# A nanobody against the signal recognition particle

The target is a signal recognition particle sequence from Pseudomonadota: MKLRYFGCCVLTLVVTEARAAASYEVVSNVGSVLAAEEFCGLNYDQPAIAAYIEKNVPADDMTFASSLNMQVIGVKAFQKEMSASQKTAHCTQIARVAKSYGFTK

We start from this nanobody, numbered sequentially along the chain: EVQLVESGGGLVQTGDSLRLSCAASGSETEIKYMAWFRQAPGKQRELVARVLDGSPNKYADFAKVRFTISRDTAKQTVYLQMSSLRPEDTAVYYCAVLDNKRFYWGQGTQVTVSS

Folding the sequences together gives this model.
Amino acid sequence: MKLRYFGCCVLTLVVTEARAAASYEVVSNVGSVLAAEEFCGLNYDQPAIAAYIEKNVPADDMTFASSLNMQVIGVKAFQKEMSASQKTAHCTQIARVAKSYGFTK
Amino acid sequence: EVQLVESGGGLVQTGDSLRLSCAASGSETEIKYMAWFRQAPGKQRELVARVLDGSPNKYADFAKVRFTISRDTAKQTVYLQMSSLRPEDTAVYYCAVLDNKRFYWGQGTQVTVSS
């Protein structure tokens, strides 16, 4: 009886809780882009932000909102350190990333 | 991947001093920005002080006179010397570093100042 093998063995994976959290890269990049909306004079589409999160963050990630908030706080603190030229370079790249995420047209 | 370990918090009385330490490890690049933030109950997390390569240290207004930030670059450790502590300094104190383009946060250390 082949049926009893794959049922038990597959369930041991439990699709590990290791997938319960967004990667640090996703949290960091989204946090940087969101923190820069006002700083760079951008205007994001809120439904597009939600869609990006739904696609890239596991549905059962209970830490995402807190992790994102901490990234936004840190990035905003560092924005105060930027010269005018650093702000120009930063905001130029942020606008490109926001567009690639679909947050802007 | 950077790991941060804060220590030195505790329960103290008004007028006391504390020294907070934060040791960073696991960075593949040189850490050029290290900072202390704090968060009191019901308030937003706020910058206390930071070190940045090539710049003088910076302090929040409430910290300028009473707190001193310093760094041991060889140990990748940042310190916060807090003097003349007041009940309004009661908060969880967080270490933060920026290694390349990412912020890392410590778990926080509680500082409680009784009147």
């Amino acid at each position: 009886m082949k049926l009893r093998y794959f049922g038990c063995c597959v369930l041991t994976l439990v699709v590990t809780e290791a997938r319960a959290a967004a990667s640090y890269e996703v949290v960091s990049n989204v946090g940087s882009v969101l923190a820069a909306e006002e700083f760079c004079g951008l205007n994001y589409d809120q439904p597009a932000i939600a869609a990006y999160i739904e696609k890239n963050v596991p549905a059962d990630d209970m830490t995402f909102a807190s992790s994102l908030n901490m990234q936004v706080i840190g990035v905003k603190a560092f924005q105060k350190e930027m010269s005018a030229s650093q702000k120009t370079a930063h905001c130029t790249q942020i606008a490109r990333v926001a567009k690639s995420y679909g947050f802007t047209k | 991947e950077v790991q941060l370990v804060e220590s030195g918090g505790g329960l103290v009385q008004t007028g006391d001093s504390l020294r907070l330490s934060c040791a960073a490890s696991g960075s593949e690049t040189e850490i050029k920005y290290m900072a202390w933030f704090r968060q009191a109950p019901g308030k937003q997390r706020e910058l206390v002080a930071r070190v940045l390569d090539g710049s003088p240290n910076k302090y929040a207004d409430f910290a300028k006179v009473r707190f001193t930030i310093s760094r041991d670059t060889a140990k990748q450790t940042v310190y916060l010397q807090m003097s003349s502590l007041r009940p309004e300094d009661t908060a969880v104190y967080y270490c933060a570093v920026l290694d390349n383009k990412r912020f890392y946060w410590g778990q926080g250390t509680q500082v409680t100042v009784s009147s």

All the structures and binding effects here are computed, not measured, and they may be mistaken.

## The CDR loops along the target's helices

Our first trial is R50H, in the binder's CDR2, and predicted binding is about the same. R50 packs against target E81 and forms a salt bridge with it. The shorter histidine only grazes target I73, and the nanobody docks differently, so the arginine may help set the pose. The starting design remains our template, the best design so far, on which each trial is built.

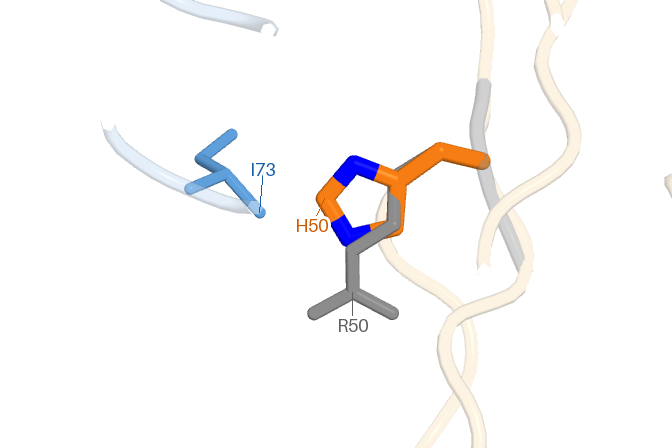
R50H near target I73, with the old binder laid onto the new pose, the old side chain gray, the new one orange and target residues blue. In every panel, a dashed line is a polar contact in that particular model; the description keeps to bonds found in a majority of the models.

Trial 2 combines K58E, R102I, F103S and Y104W, and predicted binding is far weaker. No reliable pose emerges. In the template, K58 pairs with target E81, R102 rests on target Y24, E25 and S28, and Y104 on target Y24. F103 covers target G74, V75 and F78, while its backbone hydrogen-bonds to target Y24 and Q71. Charge repulsion at 58 and the lost ring at 103 are both plausible causes, but we cannot separate the edits.

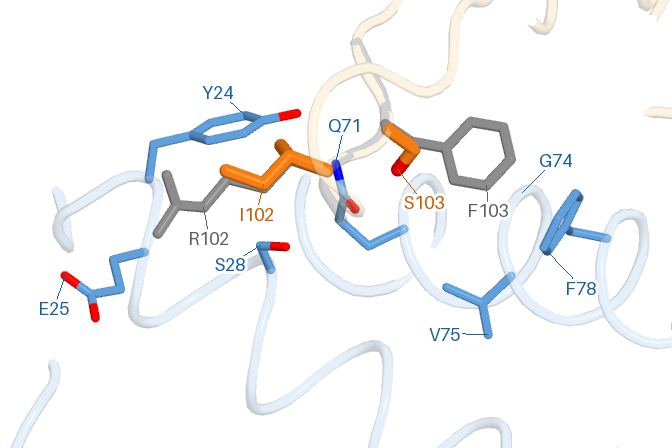
F103S and R102I laid onto the earlier pose, with target Y24, E25, S28, Q71, G74, V75 and F78.

Now take F103V alone, which is predicted to impair binding. Again the docking is uncertain. Valine is hydrophobic, but it is probably too short to span target G74, V75 and F78 as phenylalanine does.

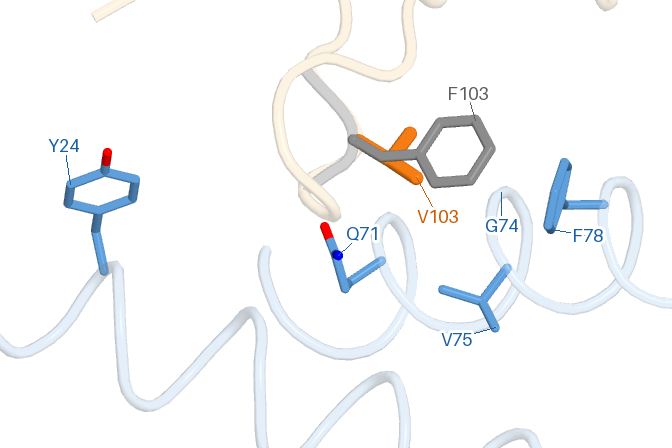
F103V with target Y24, Q71, G74, V75 and F78.

In trial 4, Y33H, K58W, L98I and Y104F together underperform badly in silico. Binder Y33, in CDR1, and L98, in CDR3, both lean on target F78. This set reshapes those two contacts, removes the charge facing target E81 and alters the ring beside target Y24. The model cannot place the variant with confidence, and no one edit can be blamed.

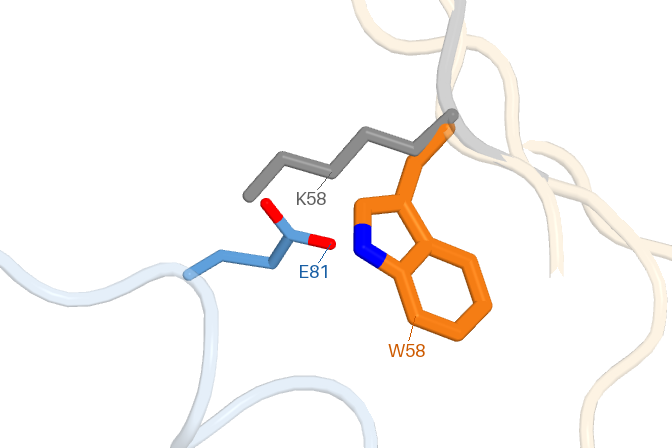
K58W laid onto the earlier pose, with target E81.

## CDR3 and target F78

Trial 5 is D99E, in CDR3, and it is predicted to improve binding. The edit keeps the negative charge and adds one methylene. Neither side chain makes lasting contact with the target, so the contacts leave the gain unexplained. We carry E99 forward in the template.

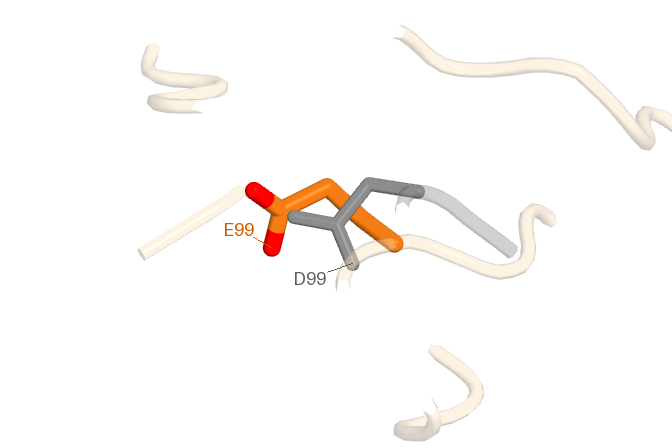
D99E, with no target residue close enough to draw.

Next come Y33N, L52I, L98S and R102L, a combination computed to be highly unfavorable. It yields no dependable pose. Both 33 and 98 become small and polar, which may deprive target F78 of its hydrophobic cover. However, the contacts of L52 with target E81 and of R102 with target Y24 and S28 are disturbed too.

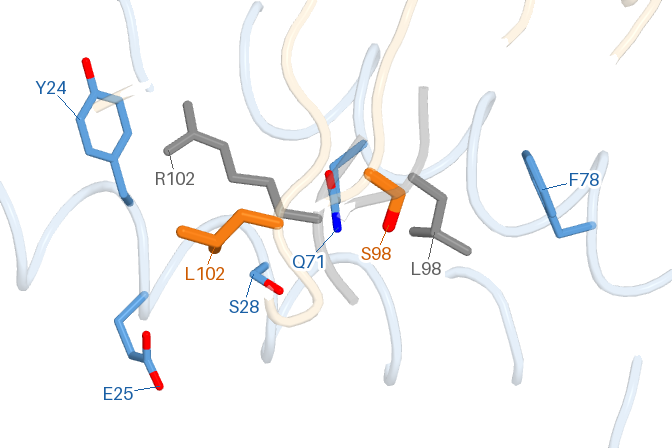
R102L and L98S with target Y24, E25, S28, Q71 and F78.

Trial 7 changes just one of those positions, with L98E, and predicted binding is much weaker. Leucine packs against target F78, whereas glutamate finds no stable partner. A carboxylate is costly to strip of water, and an aromatic face offers little in return, which suggests that this spot needs a nonpolar side chain.

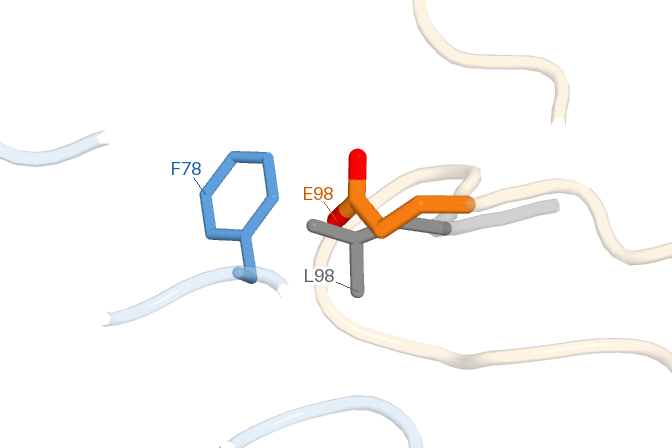
L98E with target F78.

## Around target S28, E81 and G74

With R102S, in trial 8, predicted binding is essentially unchanged. Arginine lies against target Y24 and S28, and serine trades that packing for a hydrogen bond to S28. Apparently the positive charge is dispensable here. The template keeps its arginine.

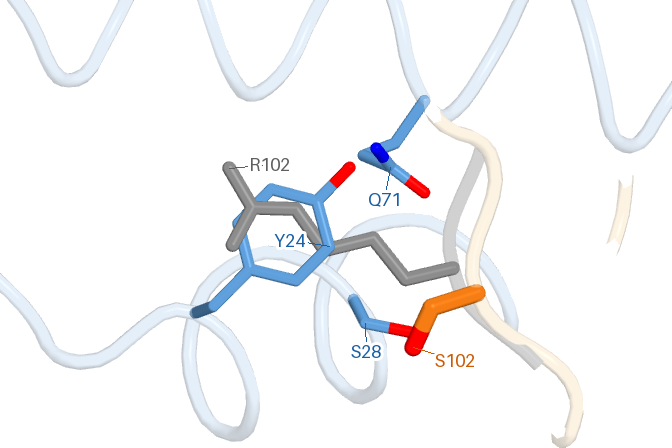
R102S with target Y24, S28 and Q71.

Trial 9, R50N, is inferior by the score. The packing and salt bridge with target E81 disappear, asparagine just brushes target I73, and the pose changes. Both replacements at 50 therefore reorient the binder, supporting a positioning role for arginine. The contacts do not tell us why histidine is tolerated and asparagine is not.

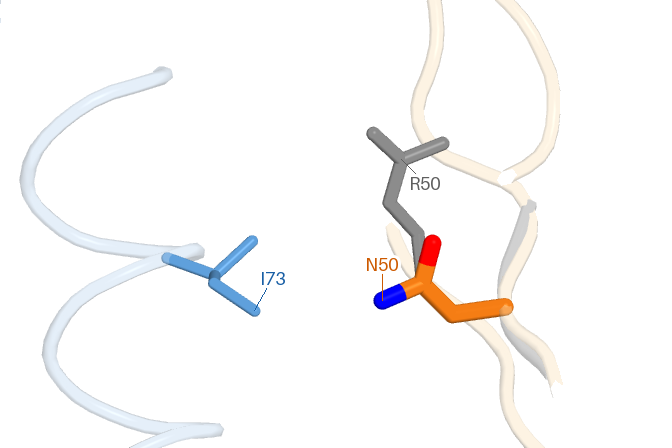
R50N near target I73, with the old binder laid onto the new pose.

F103Y, our tenth trial, is predicted to impair binding severely. One added hydroxyl leaves the model without a convincing pose. Phenylalanine sits over target G74, V75 and F78, with its backbone bonded to target Q71. Glycine has no side chain, so a ring can lie close to the helix there, and the fit may leave neither room nor a partner for a hydroxyl.

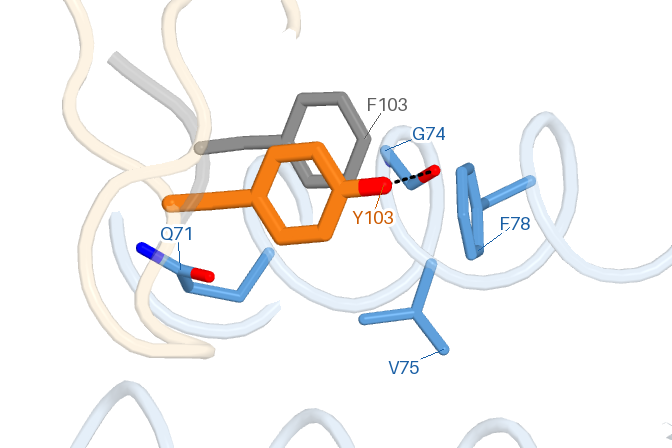
F103Y with target Q71, G74, V75 and F78.

## The CDR2 edge and the CDR3 tip

Trial 11 brings E30I, D53T, S55F and K58R, and the set is computed to be neutral. Binder positions 30, 53 and 55 have no persistent target contact before or after. R58 keeps the salt bridge to target E81 and adds a hydrogen bond to the backbone of target K80. Meanwhile, framework W105 loses its hydrogen bond to the backbone of target M70, perhaps offsetting that gain. Nothing is carried forward.

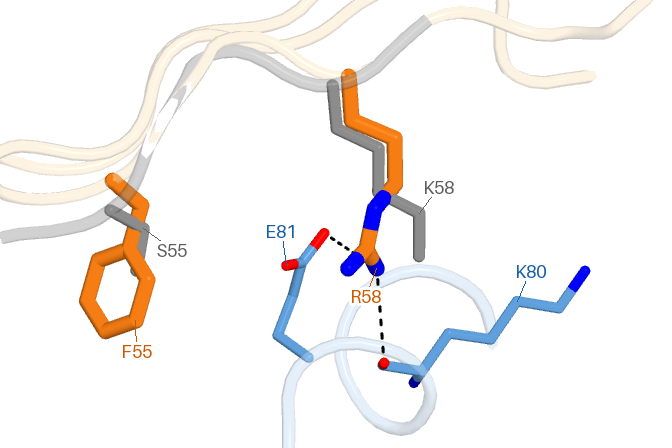
K58R and S55F with target K80 and E81.

Trial 12 is R102L on its own, and it outperforms the template in silico. Leucine keeps the packing on target Y24 and S28 and adds target V27, although binder L52 loosens its hold on target E81. A compact hydrophobic side chain probably suits the tyrosine and valine better than a long charged one does. This edit also appears in trial 6, so a poorly ranked combination can hide a useful change. L102 joins the template.

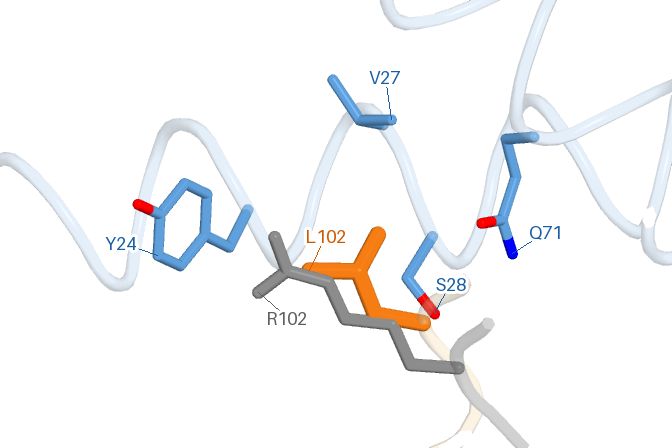
R102L with target Y24, V27, S28 and Q71.

Then we have S55R, in CDR2, which leaves predicted binding about where it is. Serine has no regular partner, and arginine reaches target E81 and Q86 only glancingly. Bringing opposite charges near each other does not guarantee a salt bridge, and we keep the serine.

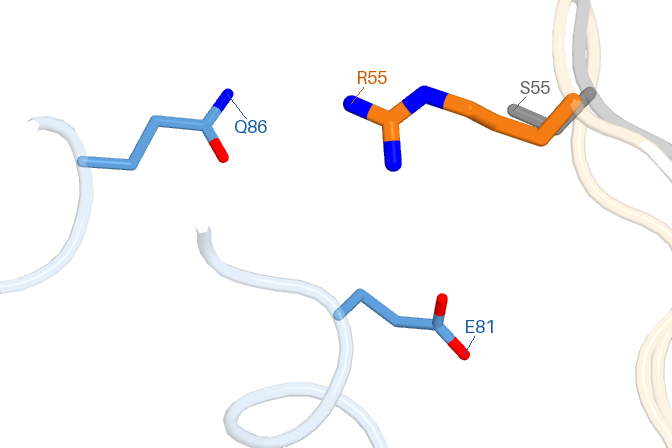
S55R with target E81 and Q86.

N100G, in trial 14, is level with the template by the score. Asparagine's faint contact with target S28 goes, and binder L52 settles back against target E81. The side chain at 100 seems to contribute little, and the template stays as it is.

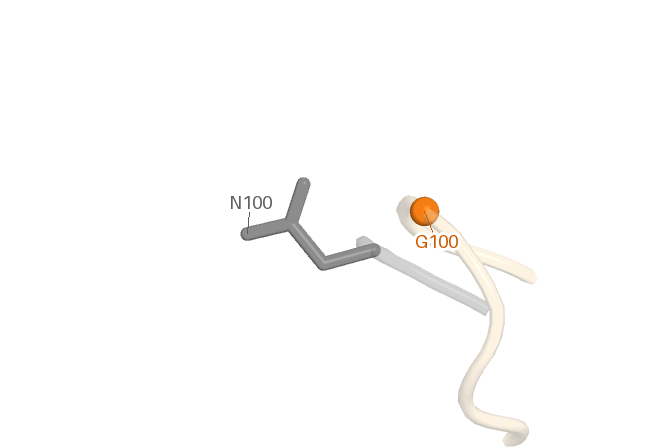
N100G, with no target residue close enough to draw.

## CDR3 and the framework face

Trial 15 combines K58R, L98F, K101L and F103L, and is far inferior by the score. Some contacts look attractive: R58 pairs with target E81, F98 covers target V75 and F78, and L103 packs on target Q71, G74 and V75. But the pose shifts. Position 101 swaps backbone hydrogen bonds to target S28 and Q71 for one to target S32, and rests on target Q93. Binder L102 leaves target Y24, and framework F37 and R45 leave target I73. The new contacts apparently do not repay these losses.

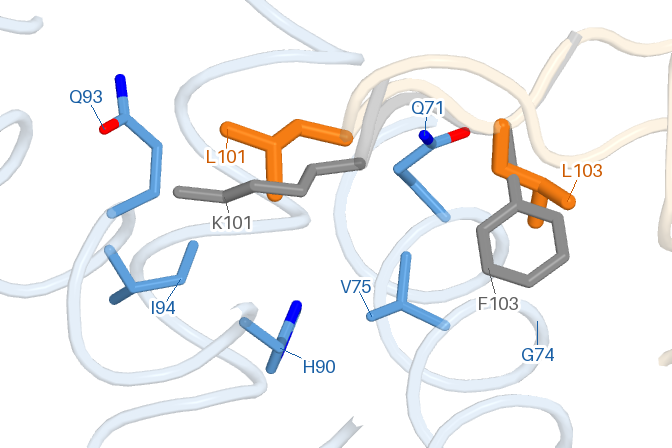
F103L and K101L, with the old binder laid onto the new pose, near target Q71, G74, V75, H90, Q93 and I94.

For Y33F, L52D, L102F and F103L, in trial 16, predicted binding is again much weaker. F33 stays on target F78, D52 sits near the like-charged target E81, and L103 remains over target G74 and V75. The bulkier F102 moves from target Y24, V27 and S28 to E25 and N29. As the pose slides, binder F37 and R45 again release target I73, and binder K101 loses its backbone bond to target S28.

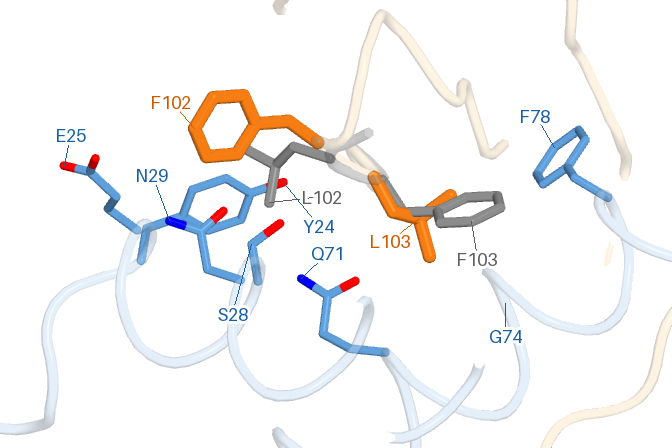
F103L and L102F, with the old binder laid onto the new pose, near target Y24, E25, S28, N29, Q71, G74 and F78.

Trial 17, with L52F, L98A, L102I and Y104K, also underperforms by a wide margin in silico. F52 gains packing on target F78 and E81, A98 still touches F78, and K104 lies on target Y24. Yet I102, branched closer to its backbone than leucine, only skims target S28 and N29. The framework's hold on target I73 and the K101 bond to target S28 vanish once more. That recurring pattern suggests these contacts matter, though it singles out no edit.

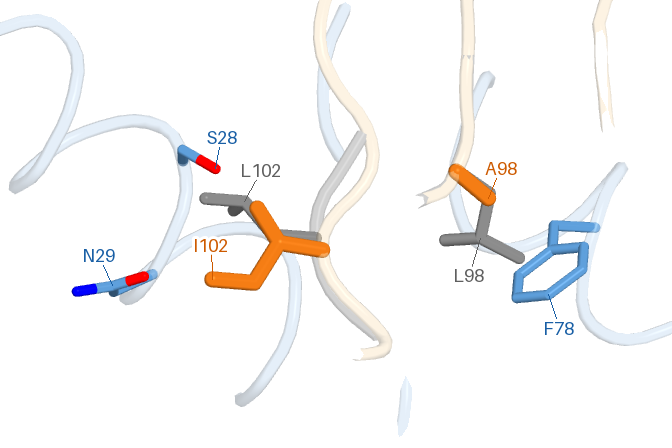
L102I and L98A, with the old binder laid onto the new pose, near target S28, N29 and F78.

## Target E81 and the G74 patch

Trial 18 puts together E30I, D53T, K58R and N100G, and it is computed to be favorable. K58 has only a loose association with target K80 and E81 in this template, while R58 forms a salt bridge with E81. Binder L52 packs on E81 again, and I30, T53 and G100 make no sustained target contact. Firmer engagement of E81 is a reasonable explanation, but K58R is never tried alone, so the credit belongs to the set. All four edits enter the template.

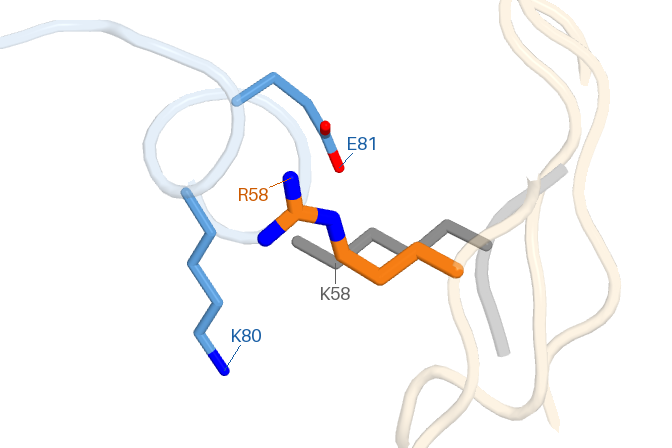
K58R with target K80 and E81.

In trial 19, F103L by itself is predicted to impair binding sharply. Phenylalanine covers target G74, V75 and F78, and with leucine no trustworthy pose is found. A hydrophobic side chain of fairly similar size is apparently no substitute for the flat ring. This may also account for part of the losses in trials 15 and 16.

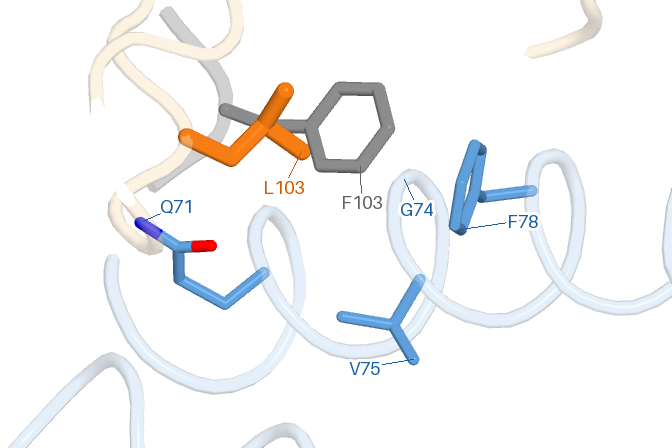
F103L with target Q71, G74, V75 and F78.

## What this target wants

The best design overall comes from trial 18 and carries E30I, D53T, K58R, D99E, N100G and R102L. It has a confidently modelled interface, and its predicted binding is far stronger than that of the starting design.

Here is its sequence: EVQLVESGGGLVQTGDSLRLSCAASGSETIIKYMAWFRQAPGKQRELVARVLTGSPNRYADFAKVRFTISRDTAKQTVYLQMSSLRPEDTAVYYCAVLEGKLFYWGQGTQVTVSS

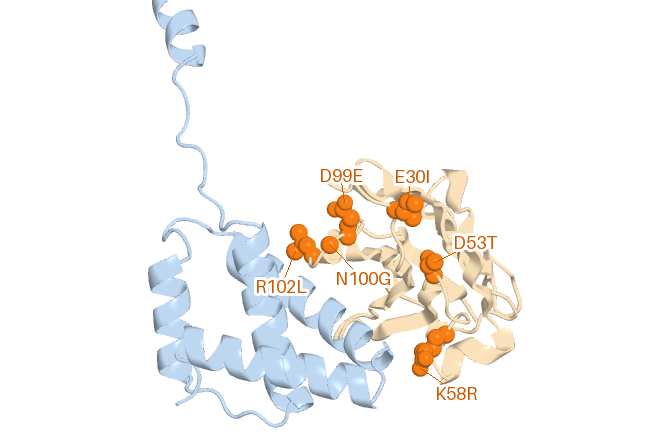
The final complex, with the target pale blue, the binder pale orange and the side chains that differ from the start as orange spheres.

Above all, the predictions favor phenylalanine at binder 103, lying over target G74, V75 and F78. Valine, leucine and tyrosine each underperform there. They also favor keeping target F78 flanked by binder Y33 and a nonpolar L98, and leucine at 102 against target Y24 and S28.

Around that core, the favored design meets target E81 with arginines at 50 and 58, supported by L52. Its framework residues F37, R45 and W105 cover target M70, I73 and A77, although none is edited directly. The backbones of binder K101 and F103 hydrogen-bond to target Q71.

The predictions argue against replacing F103, putting glutamate at 98 or asparagine at 50, and combining edits that pull the framework off target I73. The more forgiving binder positions are 30, 53, 55 and 100, which lie outside the main contacts.